Interviewer: The target is an OmpR/PhoB-type domain-containing protein from Hyphomicrobiales: MVAQVVAILRDRRSELADAISRLERQVSQHRVDLDDITATMRLFDPDVPHKTATMTAAPRKRNDWFRPGECRRLIYDVLREADRPLTTREVAGAVMVTKAMAIDDARTCELIYKAVHSSLKRANDTIKCVEVAGAAAWQVI
The starting binder, a nanobody (VHH), is: QVQLQESGGGLVQAGGSLRLSCAASGSIFMILSMGWYRQAPGKQREFVAISDTFGINYAGSVKGRFTISRDNAKNTVYLQMNSLEPEDTAVYYCNVNTLKGEYWGQGTQVTVSA

Backbone model:
């Protein structure tokens, strides 16, 4: 009886953990899409807020996925190898592939996207933002 | 150059299923996304589904009925199409984006009879 109860609870715990992981991926995907849309809007209307202020904030984590300067170096490597401007989403995706990062966690994907986006914006002396088919994209100067 | 080989189209009755495949070959340099678009006669090409590093997105009209998946070892993307309707009749195109460019397949016809 006790062993059967524990087994039932273990199964339910696993189901909830799986459900939480799926929901976190969906949230992360929507946040990435929202940021991409907002960045594109700012190219045409600079009065658009940098972030939607009413979003529930995910807990901020330190940038643990990159050593000092590594994110910027990987961004340059990706953009240098590209034969076209890449969107922030494309740059972040290429960086994750290059580092062989575990991407089964949607929240981790979102945080990496934000780190890449922040690094791109700070590199405005060596990386420029251009418009491609109505979307913001990046290339080296 | 990247070449795309699409397969799996055909004629099916309403309510039926088909599975499309698209294999990328050639000088592949880092695939960023693989996806599907479709074009019905006399209409604009429209988005169906895409898979990239961040996940999967579907057009609203196919969500819940179509499932995209990838086999990265084979550089192949699949589209499982269930509960097909006559309105799904179109030429389906594979789309692949790499660091080097955007590539399109030649298209595969899907016909759904009432």
């Amino acid at each position: 009886m006790v062993a059967q109860v524990v087994a039932i609870l273990r199964d339910r715990r696993s189901e909830l953990a799986d459900a939480i992981s799926r929901l976190e991926r969906q949230v992360s995907q929507h946040r990435v899409d929202l940021d991409d849309i907002t960045a594109t809007m700012r190219l045409f209307d600079p009065d658009v807020p940098h972030k939607t202020a009413t979003m529930t904030a995910a807990p901020r984590k330190r940038n643990d996925w990159f050593r000092p300067g590594e994110c910027r170096r990987l961004i340059y490597d990706v953009l240098r190898e590209a034969d076209r401007p890449l969107t922030t989403r494309e740059v972040a995706g290429a960086v994750m592939v290059t580092k062989a990062m575990a991407i089964d966690d949607a929240r981790t994907c979102e945080l990496i996207y934000k780190a890449v986006h922040s690094s791109l914006k700070r590199a405005n002396d060596t990386i420029k933002c251009v418009e491609v088919a109505g979307a913001a994209a990046w290339q080296v100067i | 150059q990247v070449q795309l080989q699409e397969s799996g189209g055909g004629l099916v009755q309403a309510g039926g299923s088909l599975r499309l495949s698209c294999a990328a070959s050639g000088s592949i340099f880092m695939i960023l996304s693989m996806g599907w678009y479709r074009q019905a006669p006399g209409k604009q090409r429209e988005f169906v589904a895409i898979s990239d590093t961040f996940g999967i997105n579907y057009a609203g009209s196919v969500k819940g009925r179509f499932t995209i998946s990838r086999d990265n070892a084979k550089n192949t993307v699949y589209l499982q199409m269930n509960s097909l309707e006559p309105e799904d009749t179109a030429v389906y195109y594979c789309n692949v984006n790499t660091l080097k460019g955007e590539y399109w397949g030649q298209g595969t016809q899907v016909t759904v009879s009432a």
Where on the target does this binder sit?

Designer: On a helical face with a loop at either side. The target's helices supply L43, V78, E81, R89, E90, A92, G93, A94, M96, V97, C109 and Y113, and its loops supply A82 to L86 and M101 to D104. So there is a greasy patch around A92, M96 and Y113, with charged residues beside it: R84 and R89 are positive, E81 and D83 negative. In the binder, CDR1 brings M30 and L32 to A94 and its neighbors, CDR2 brings D52, T53 and F54 to R89 and the greasy patch, and CDR3 lays T98, L99 and K100 along E81 to R84. Binder numbers simply count along the chain. Structures and outcomes here are all computed, not measured, so every effect on binding is a model's prediction.

Interviewer: Start with D52Y+G55R. Is the target predicted to be bound less tightly after these edits?

Designer: In the starting design, D52 forms a salt bridge with the target's R89, while G55 only grazes Q29. The predicted answer is yes, much less tightly, so the starting design remains the template. The model finds no dependable placement for this variant, so there are no new contacts to read. A likely reason is charge: the acid that pairs with R89 is gone, and another positive residue arrives nearby. The pair doesn't show which edit costs more.

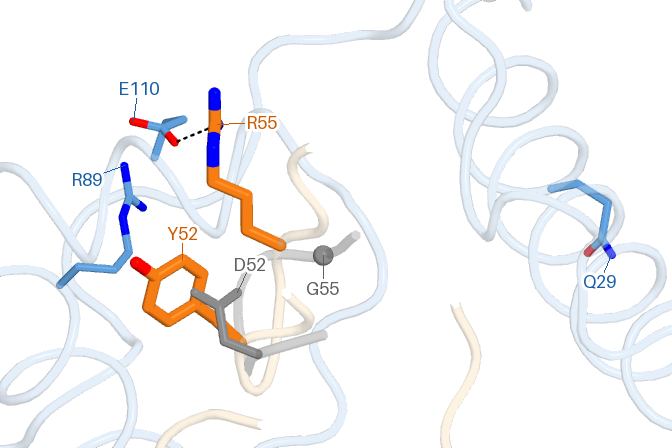
Close-up of D52Y and G55R, with the old side chains in gray, the new ones in orange and the target's Q29, R89 and E110 in blue. Dashes in these pictures mark polar contacts in a single prediction; the text counts only contacts that most of the models share.

Interviewer: Next, F29Y+I56T. Is this pair predicted to improve binding, or is it a liability?

Designer: F29, in CDR1, rests against the target's E81. I56, in CDR2, has no lasting contact with the target. The prediction is neither: it's neutral, and the template stays. Y29 loses the contact with E81, and T56 touches nothing, as before. The touch between F29 and E81 was probably worth little, as might be expected of a greasy ring against a charged residue.

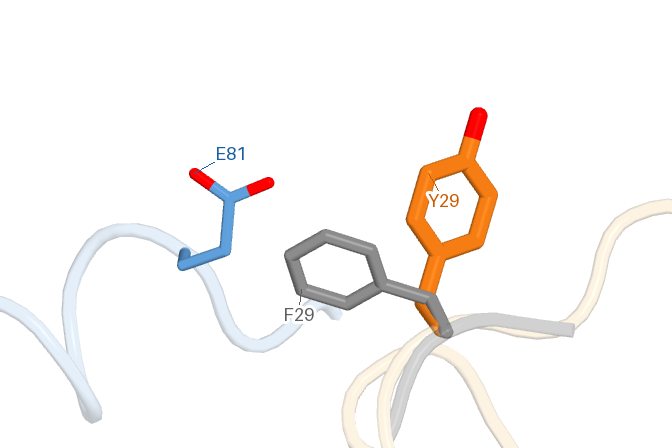
Close-up of F29Y beside the target's E81.

Interviewer: Now a single edit in CDR3, N97D. After it, is predicted binding to the target going down?

Designer: N97 sits at the edge of the interface and just reaches the target's R84. Yes, predicted binding goes down, and by a lot, so the template is unchanged. The modelled complex loses any reliable arrangement. The contacts don't explain this. An acid near an arginine might even be expected to help, so charge alone is a poor guide at this position.

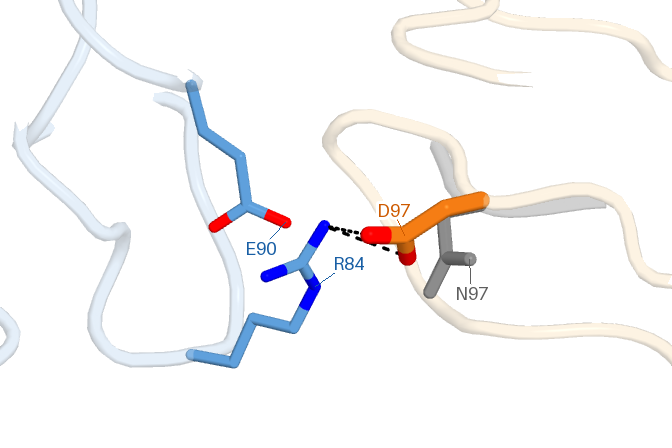
Close-up of N97D near the target's R84 and E90.

Interviewer: Suppose G55H+N57E were introduced into the binder. What would be expected to happen to its binding?

Designer: Both residues are in CDR2 and do little in the template: G55 brushes Q29, and N57 brushes Q29 and R89. Binding would probably weaken, according to the prediction, and the template stands. H55 does gain a hydrogen bond to R89 and lies against it, but E57 has no stable contact. Nearby, F54 picks up G93 and lets go of Y113. Perhaps the polar gain at R89 doesn't repay the disturbed greasy contact, though the two edits can't be separated.

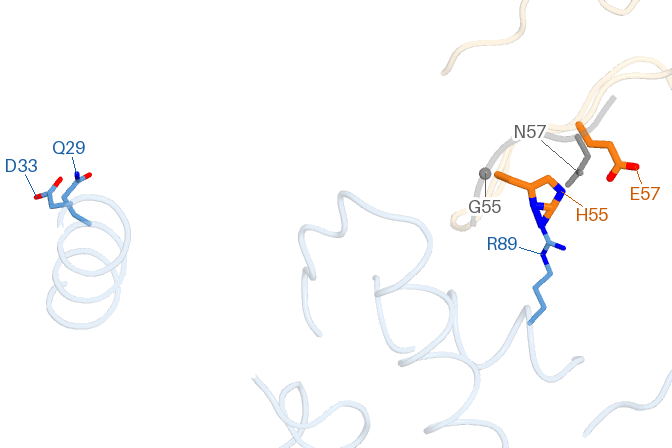
Close-up of G55H and N57E near the target's Q29, D33 and R89.

Interviewer: F54L+N97D brings back an earlier edit with a new partner. Is the target predicted to be bound less tightly?

Designer: F54 is the template's main greasy contact, touching the target's R89, A92, M96, C109 and Y113. N97 still only skims R84. Yes, the predicted binding is far weaker, and the template is kept. Again the model settles on no trustworthy pose. N97D alone gave the same large loss, so this variant says almost nothing about F54L.

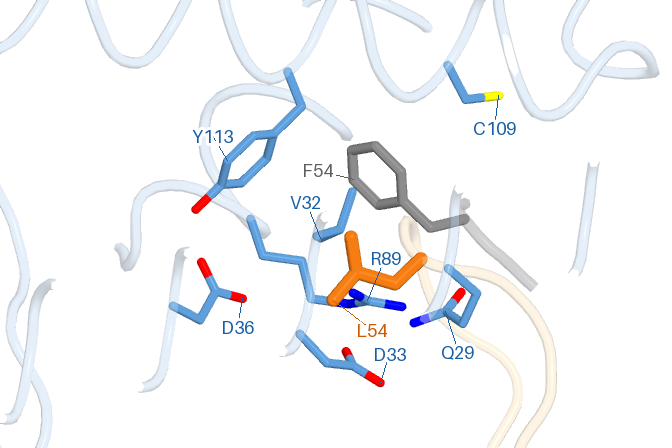
Close-up of F54L, laid onto the earlier design's pose, with the target's Q29, V32, D33, D36, R89, C109 and Y113.

Interviewer: Take E102Y, late in CDR3. Is it predicted to improve binding, or is it a liability?

Designer: E102 makes no steady contact with the target, even though R84 is close by. The prediction is that E102Y improves binding plainly, and this variant becomes the template. Y102 forms a hydrogen bond to R84 and lies against it. Tyrosine offers both a broad ring and a polar group, which probably suits an arginine's long, charged side chain.

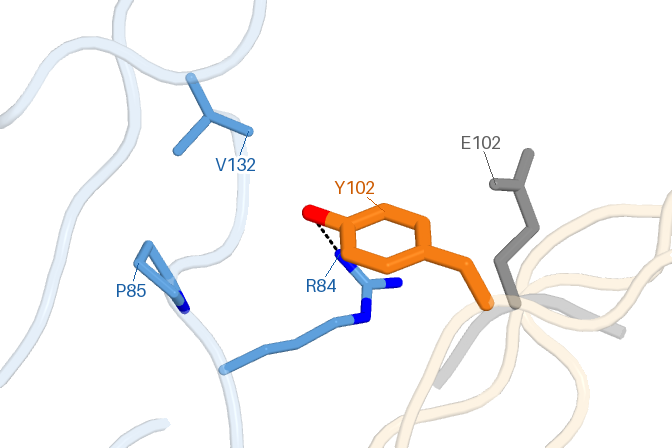
Close-up of E102Y near the target's R84, P85 and V132.

Interviewer: On that new template, F54L+L99I. Is predicted binding going down after this pair?

Designer: F54 covers R89, A92, M96, C109 and Y113. L99, in CDR3, touches E81, A82 and L86, and its backbone hydrogen-bonds with the backbone of the target's D83. No, predicted binding goes up instead, by a clear step, and the pair is carried forward. L54 keeps all its contacts except C109. I99 keeps its backbone bond and trades L86 for V78, while F29 loses E81. Both positions stay greasy, but the contacts don't explain the gain, and neither edit can claim it alone.

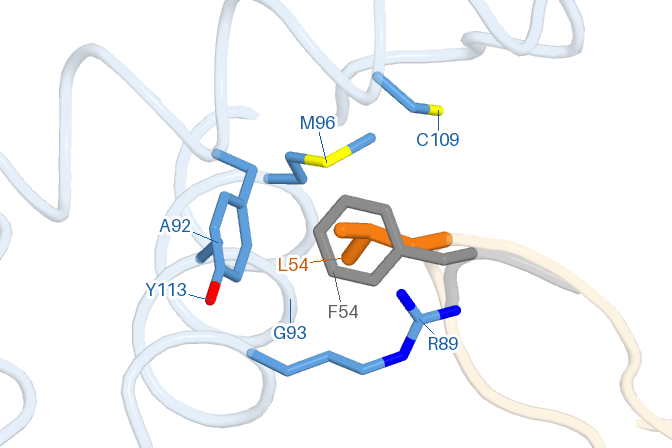
Close-up of F54L near the target's R89, A92, G93, M96, C109 and Y113.

Interviewer: Suppose L54T+Y102Q were introduced next. What would be expected to happen to binding?

Designer: L54 now fills the greasy patch, touching R89, A92, M96 and Y113, and Y102 holds R84. Binding would probably weaken severely, the model predicts, so the template stays. T54 keeps only a hydrogen bond to R89, and Q102 has no lasting contact. N97 gains a hydrogen bond to R84 and I99 regains L86, but D52 loses its salt bridge with R89 and T53 loses M96. Threonine is probably too small and polar for the greasy patch, though Y102Q may share the blame.

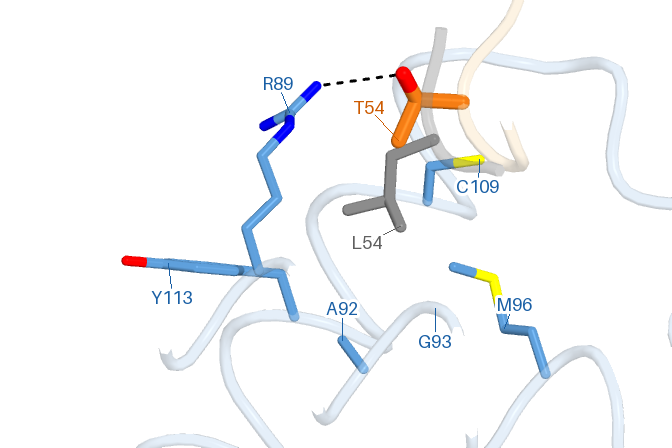
Close-up of L54T near the target's R89, A92, G93, M96, C109 and Y113.

Interviewer: Two CDR3 edits together, T98P+K100Y. Is the target predicted to be bound less tightly?

Designer: T98 contributes a hydrogen bond from its backbone to the target's R84. K100 does more: it forms a salt bridge with D83, lies against it, and hydrogen-bonds to the backbone of E81. Yes, much less tightly, by the prediction, and the template doesn't change. No believable pose emerges. One likely factor is that tyrosine has no positive charge to pair with D83, but T98P could matter as much.

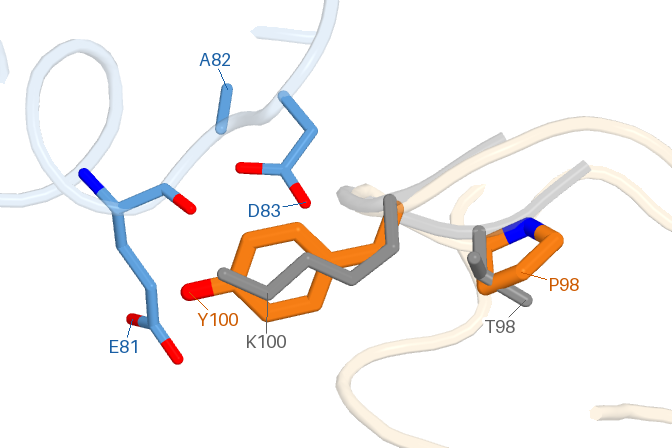
Close-up of T98P and K100Y, laid onto the earlier design's pose, with the target's E81, A82 and D83.

Interviewer: Y102E puts the original residue back at 102. Is it predicted to improve binding, or is it a liability?

Designer: Y102 holds R84 through a hydrogen bond and the face of its side chain. The variant is a liability: predicted binding is plainly worse, and the template keeps Y102. E102 again finds no steady partner on the target. So tyrosine is favored over glutamate here in both directions, before and after the edits at 54 and 99. The likely reason is the lost contact with R84.

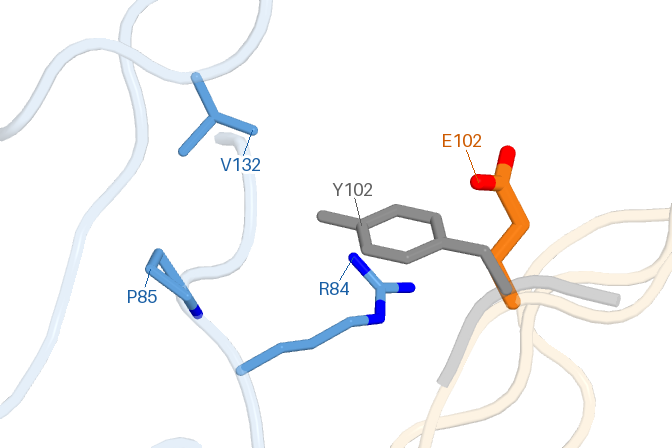
Close-up of Y102E near the target's R84, P85 and V132.

Interviewer: Then L54I+G55L, side by side in CDR2. Is predicted binding going down?

Designer: L54 touches R89, A92, M96 and Y113, and G55 merely grazes R89. Yes, it goes down steeply in the prediction, and the template survives. I54 keeps R89 and M96 but gives up A92 and Y113, while L55 now lies against R89. Isoleucine is as greasy as leucine, so the difference may lie in its shape, or in the bulk added at 55. The pair leaves that open.

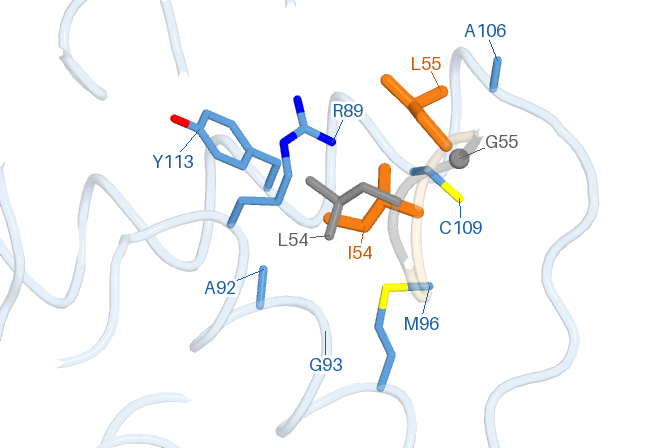
Close-up of L54I and G55L, with the old binder laid onto the new pose, near the target's R89, A92, G93, M96, A106, C109 and Y113.

Interviewer: Suppose F29S+T53R were introduced. What would be expected to happen to binding?

Designer: F29 no longer has a lasting contact in this template, and T53 sits against G93 and M96. Binding would likely improve, with a plain predicted gain, and this variant becomes the template. S29 still touches nothing. R53 keeps G93 and M96, adds V97, and hydrogen-bonds to the backbone of the target's M101 and I103. L32 also gains L86. The longer, charged side chain at 53 probably accounts for much of the gain, but F29S was not tested apart from it.

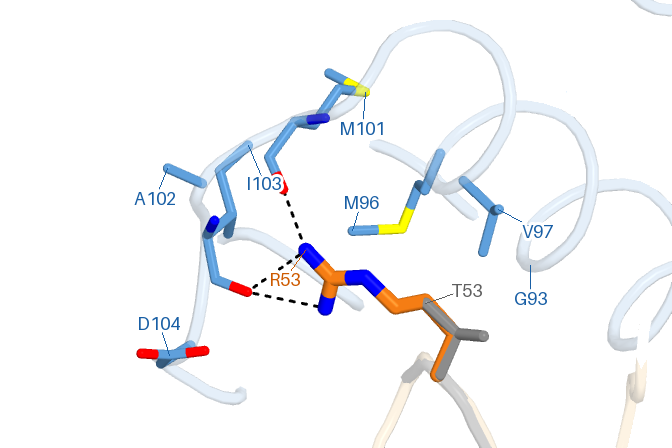
Close-up of T53R, with the old binder laid onto the new pose, near the target's G93, M96, V97, M101, A102, I103 and D104.

Interviewer: K100E, alone this time. Is the target predicted to be bound less tightly?

Designer: K100 still has its salt bridge with D83 and its hydrogen bond to the backbone of E81. Yes, far less tightly, the model predicts, and the template holds. No convincing pose remains. This edit stands alone, so the loss belongs to it: a negative side chain now faces the negative D83 and E81, and repulsion is the likely cause.

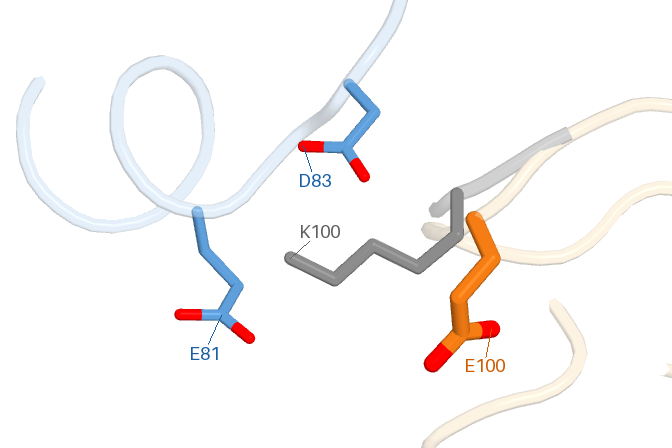
Close-up of K100E, laid onto the earlier design's pose, with the target's E81 and D83.

Interviewer: I50Y, at the start of CDR2. Is it predicted to improve binding, or is it a liability?

Designer: I50 rests against the target's L43. Neither, by the prediction: it's about neutral, and the template keeps I50. Y50 gives up L43 but lies against R89 and hydrogen-bonds to it. One modest contact seems to be exchanged for another of similar worth.

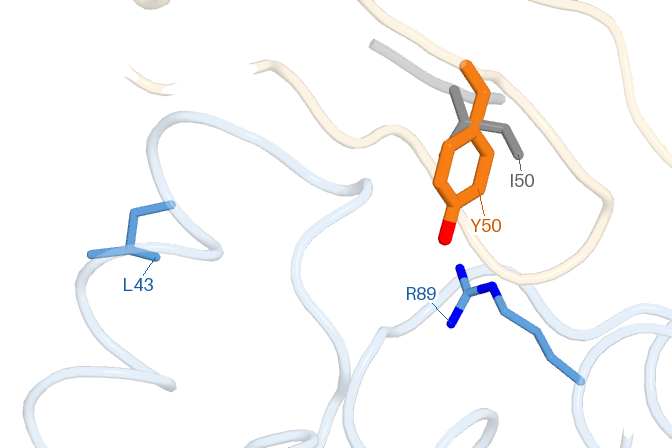
Close-up of I50Y near the target's L43 and R89.

Interviewer: D52Y returns, now without a partner. Is predicted binding going down after it?

Designer: D52 pairs with R89 through a salt bridge and lies against it. Yes, predicted binding goes down, plainly though not drastically, and D52 stays in the template. Y52 still touches R89, but without the salt bridge, and L54 loses its own contact with R89. The missing negative charge is the likely reason.

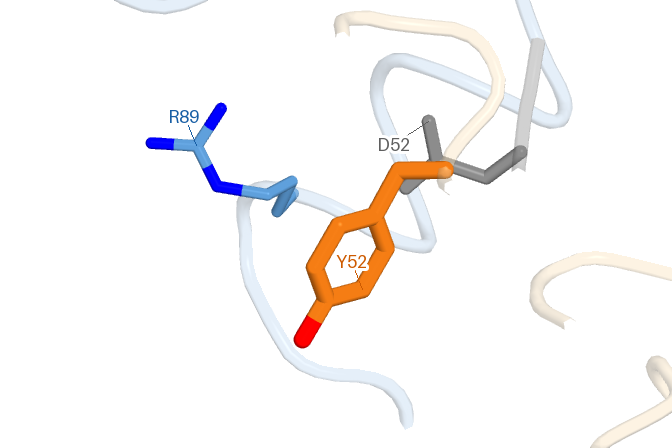
Close-up of D52Y near the target's R89.

Interviewer: Suppose A59F+Y102S were introduced. What would be expected to happen to binding?

Designer: A59 touches nothing on the target, while Y102 holds R84. Probably little change at all, says the prediction, and the template stays as it is. F59 gains a contact with the target's R12, and S102 only skims R84. The new ring at 59 may make up for the lost tyrosine, but without separate variants that remains a guess.

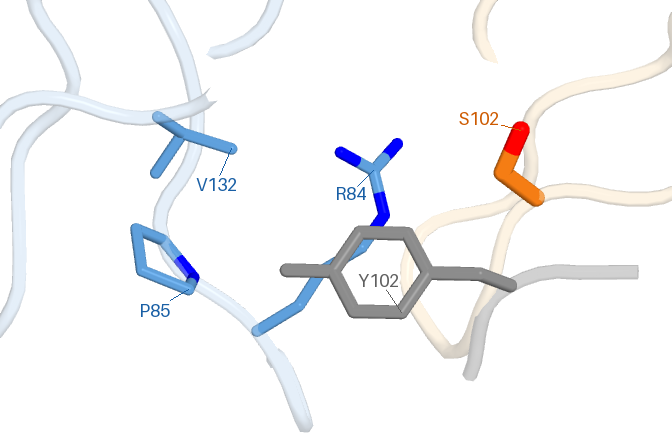
Close-up of Y102S near the target's R84, P85 and V132.

Interviewer: And I99L, which restores the original leucine. Is the target predicted to be bound less tightly?

Designer: I99 touches E81 and A82, and shares a backbone hydrogen bond with D83. No, about equally tightly, as modelled, so the template is kept. L99 makes the same contacts, though L32 loses L86. The two side chains are equally greasy and the same size, so either probably serves here.

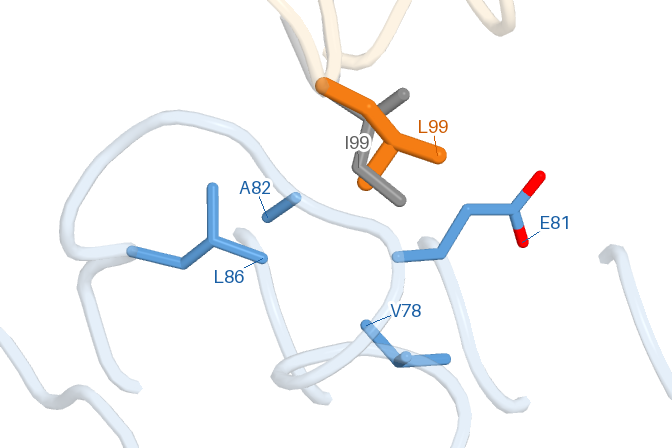
Close-up of I99L near the target's V78, E81, A82 and L86.

Interviewer: Which design comes out best overall in the predictions?

Designer: The one that F29S+T53R produced. It also carries E102Y, F54L and L99I, and its predicted binding is far better than the starting design's. Its sequence is: QVQLQESGGGLVQAGGSLRLSCAASGSISMILSMGWYRQAPGKQREFVAISDRLGINYAGSVKGRFTISRDNAKNTVYLQMNSLEPEDTAVYYCNVNTIKGYYWGQGTQVTVSA

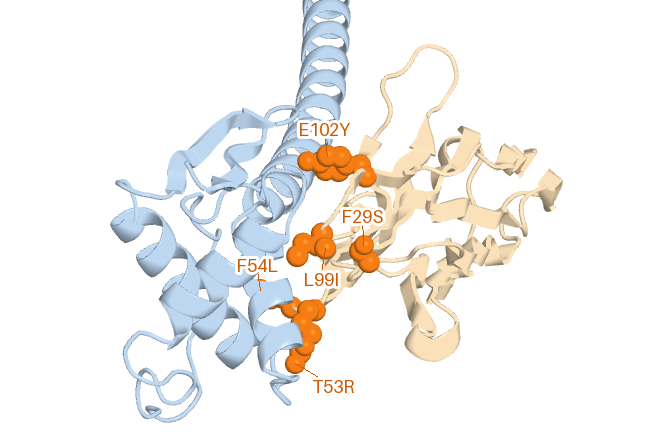
The whole complex, with the target in pale blue, the binder in pale orange and the side chains that differ from the start as orange spheres.

Interviewer: So what does this target want from a binder?

Designer: The predictions favor charges that match and a greasy center. Position 100 needs a positive side chain facing D83, since K100E alone is predicted to be ruinous. Position 52 needs an acid for R89, because tyrosine there is predicted to be worse even by itself. Position 54 wants a greasy side chain over A92, M96 and Y113. Leucine serves well, while threonine and isoleucine both appear in losing pairs, so their own cost is uncertain. At 53, a long arginine that reaches the backbone of M101 and I103 looks favorable, though it was tested only with F29S.

At 102, tyrosine is favored over glutamate, probably because it holds R84, and serine was tolerated only alongside A59F. Position 99 takes leucine or isoleucine, position 50 takes isoleucine or tyrosine, and position 29 seems to matter little. M30 and L32 supply greasy contacts around A94, but neither was varied.

As for what to avoid, N97D is heavily penalized for reasons the contacts don't show. Proline at 98 is suspect, but was seen only with K100Y. Replacing G55 with arginine, histidine or leucine lost each time, always with a partner edit, so keeping the glycine is the cautious choice. A new contact with R89 is also no guarantee: H55 and L55 both made one, and both variants were predicted to bind less well.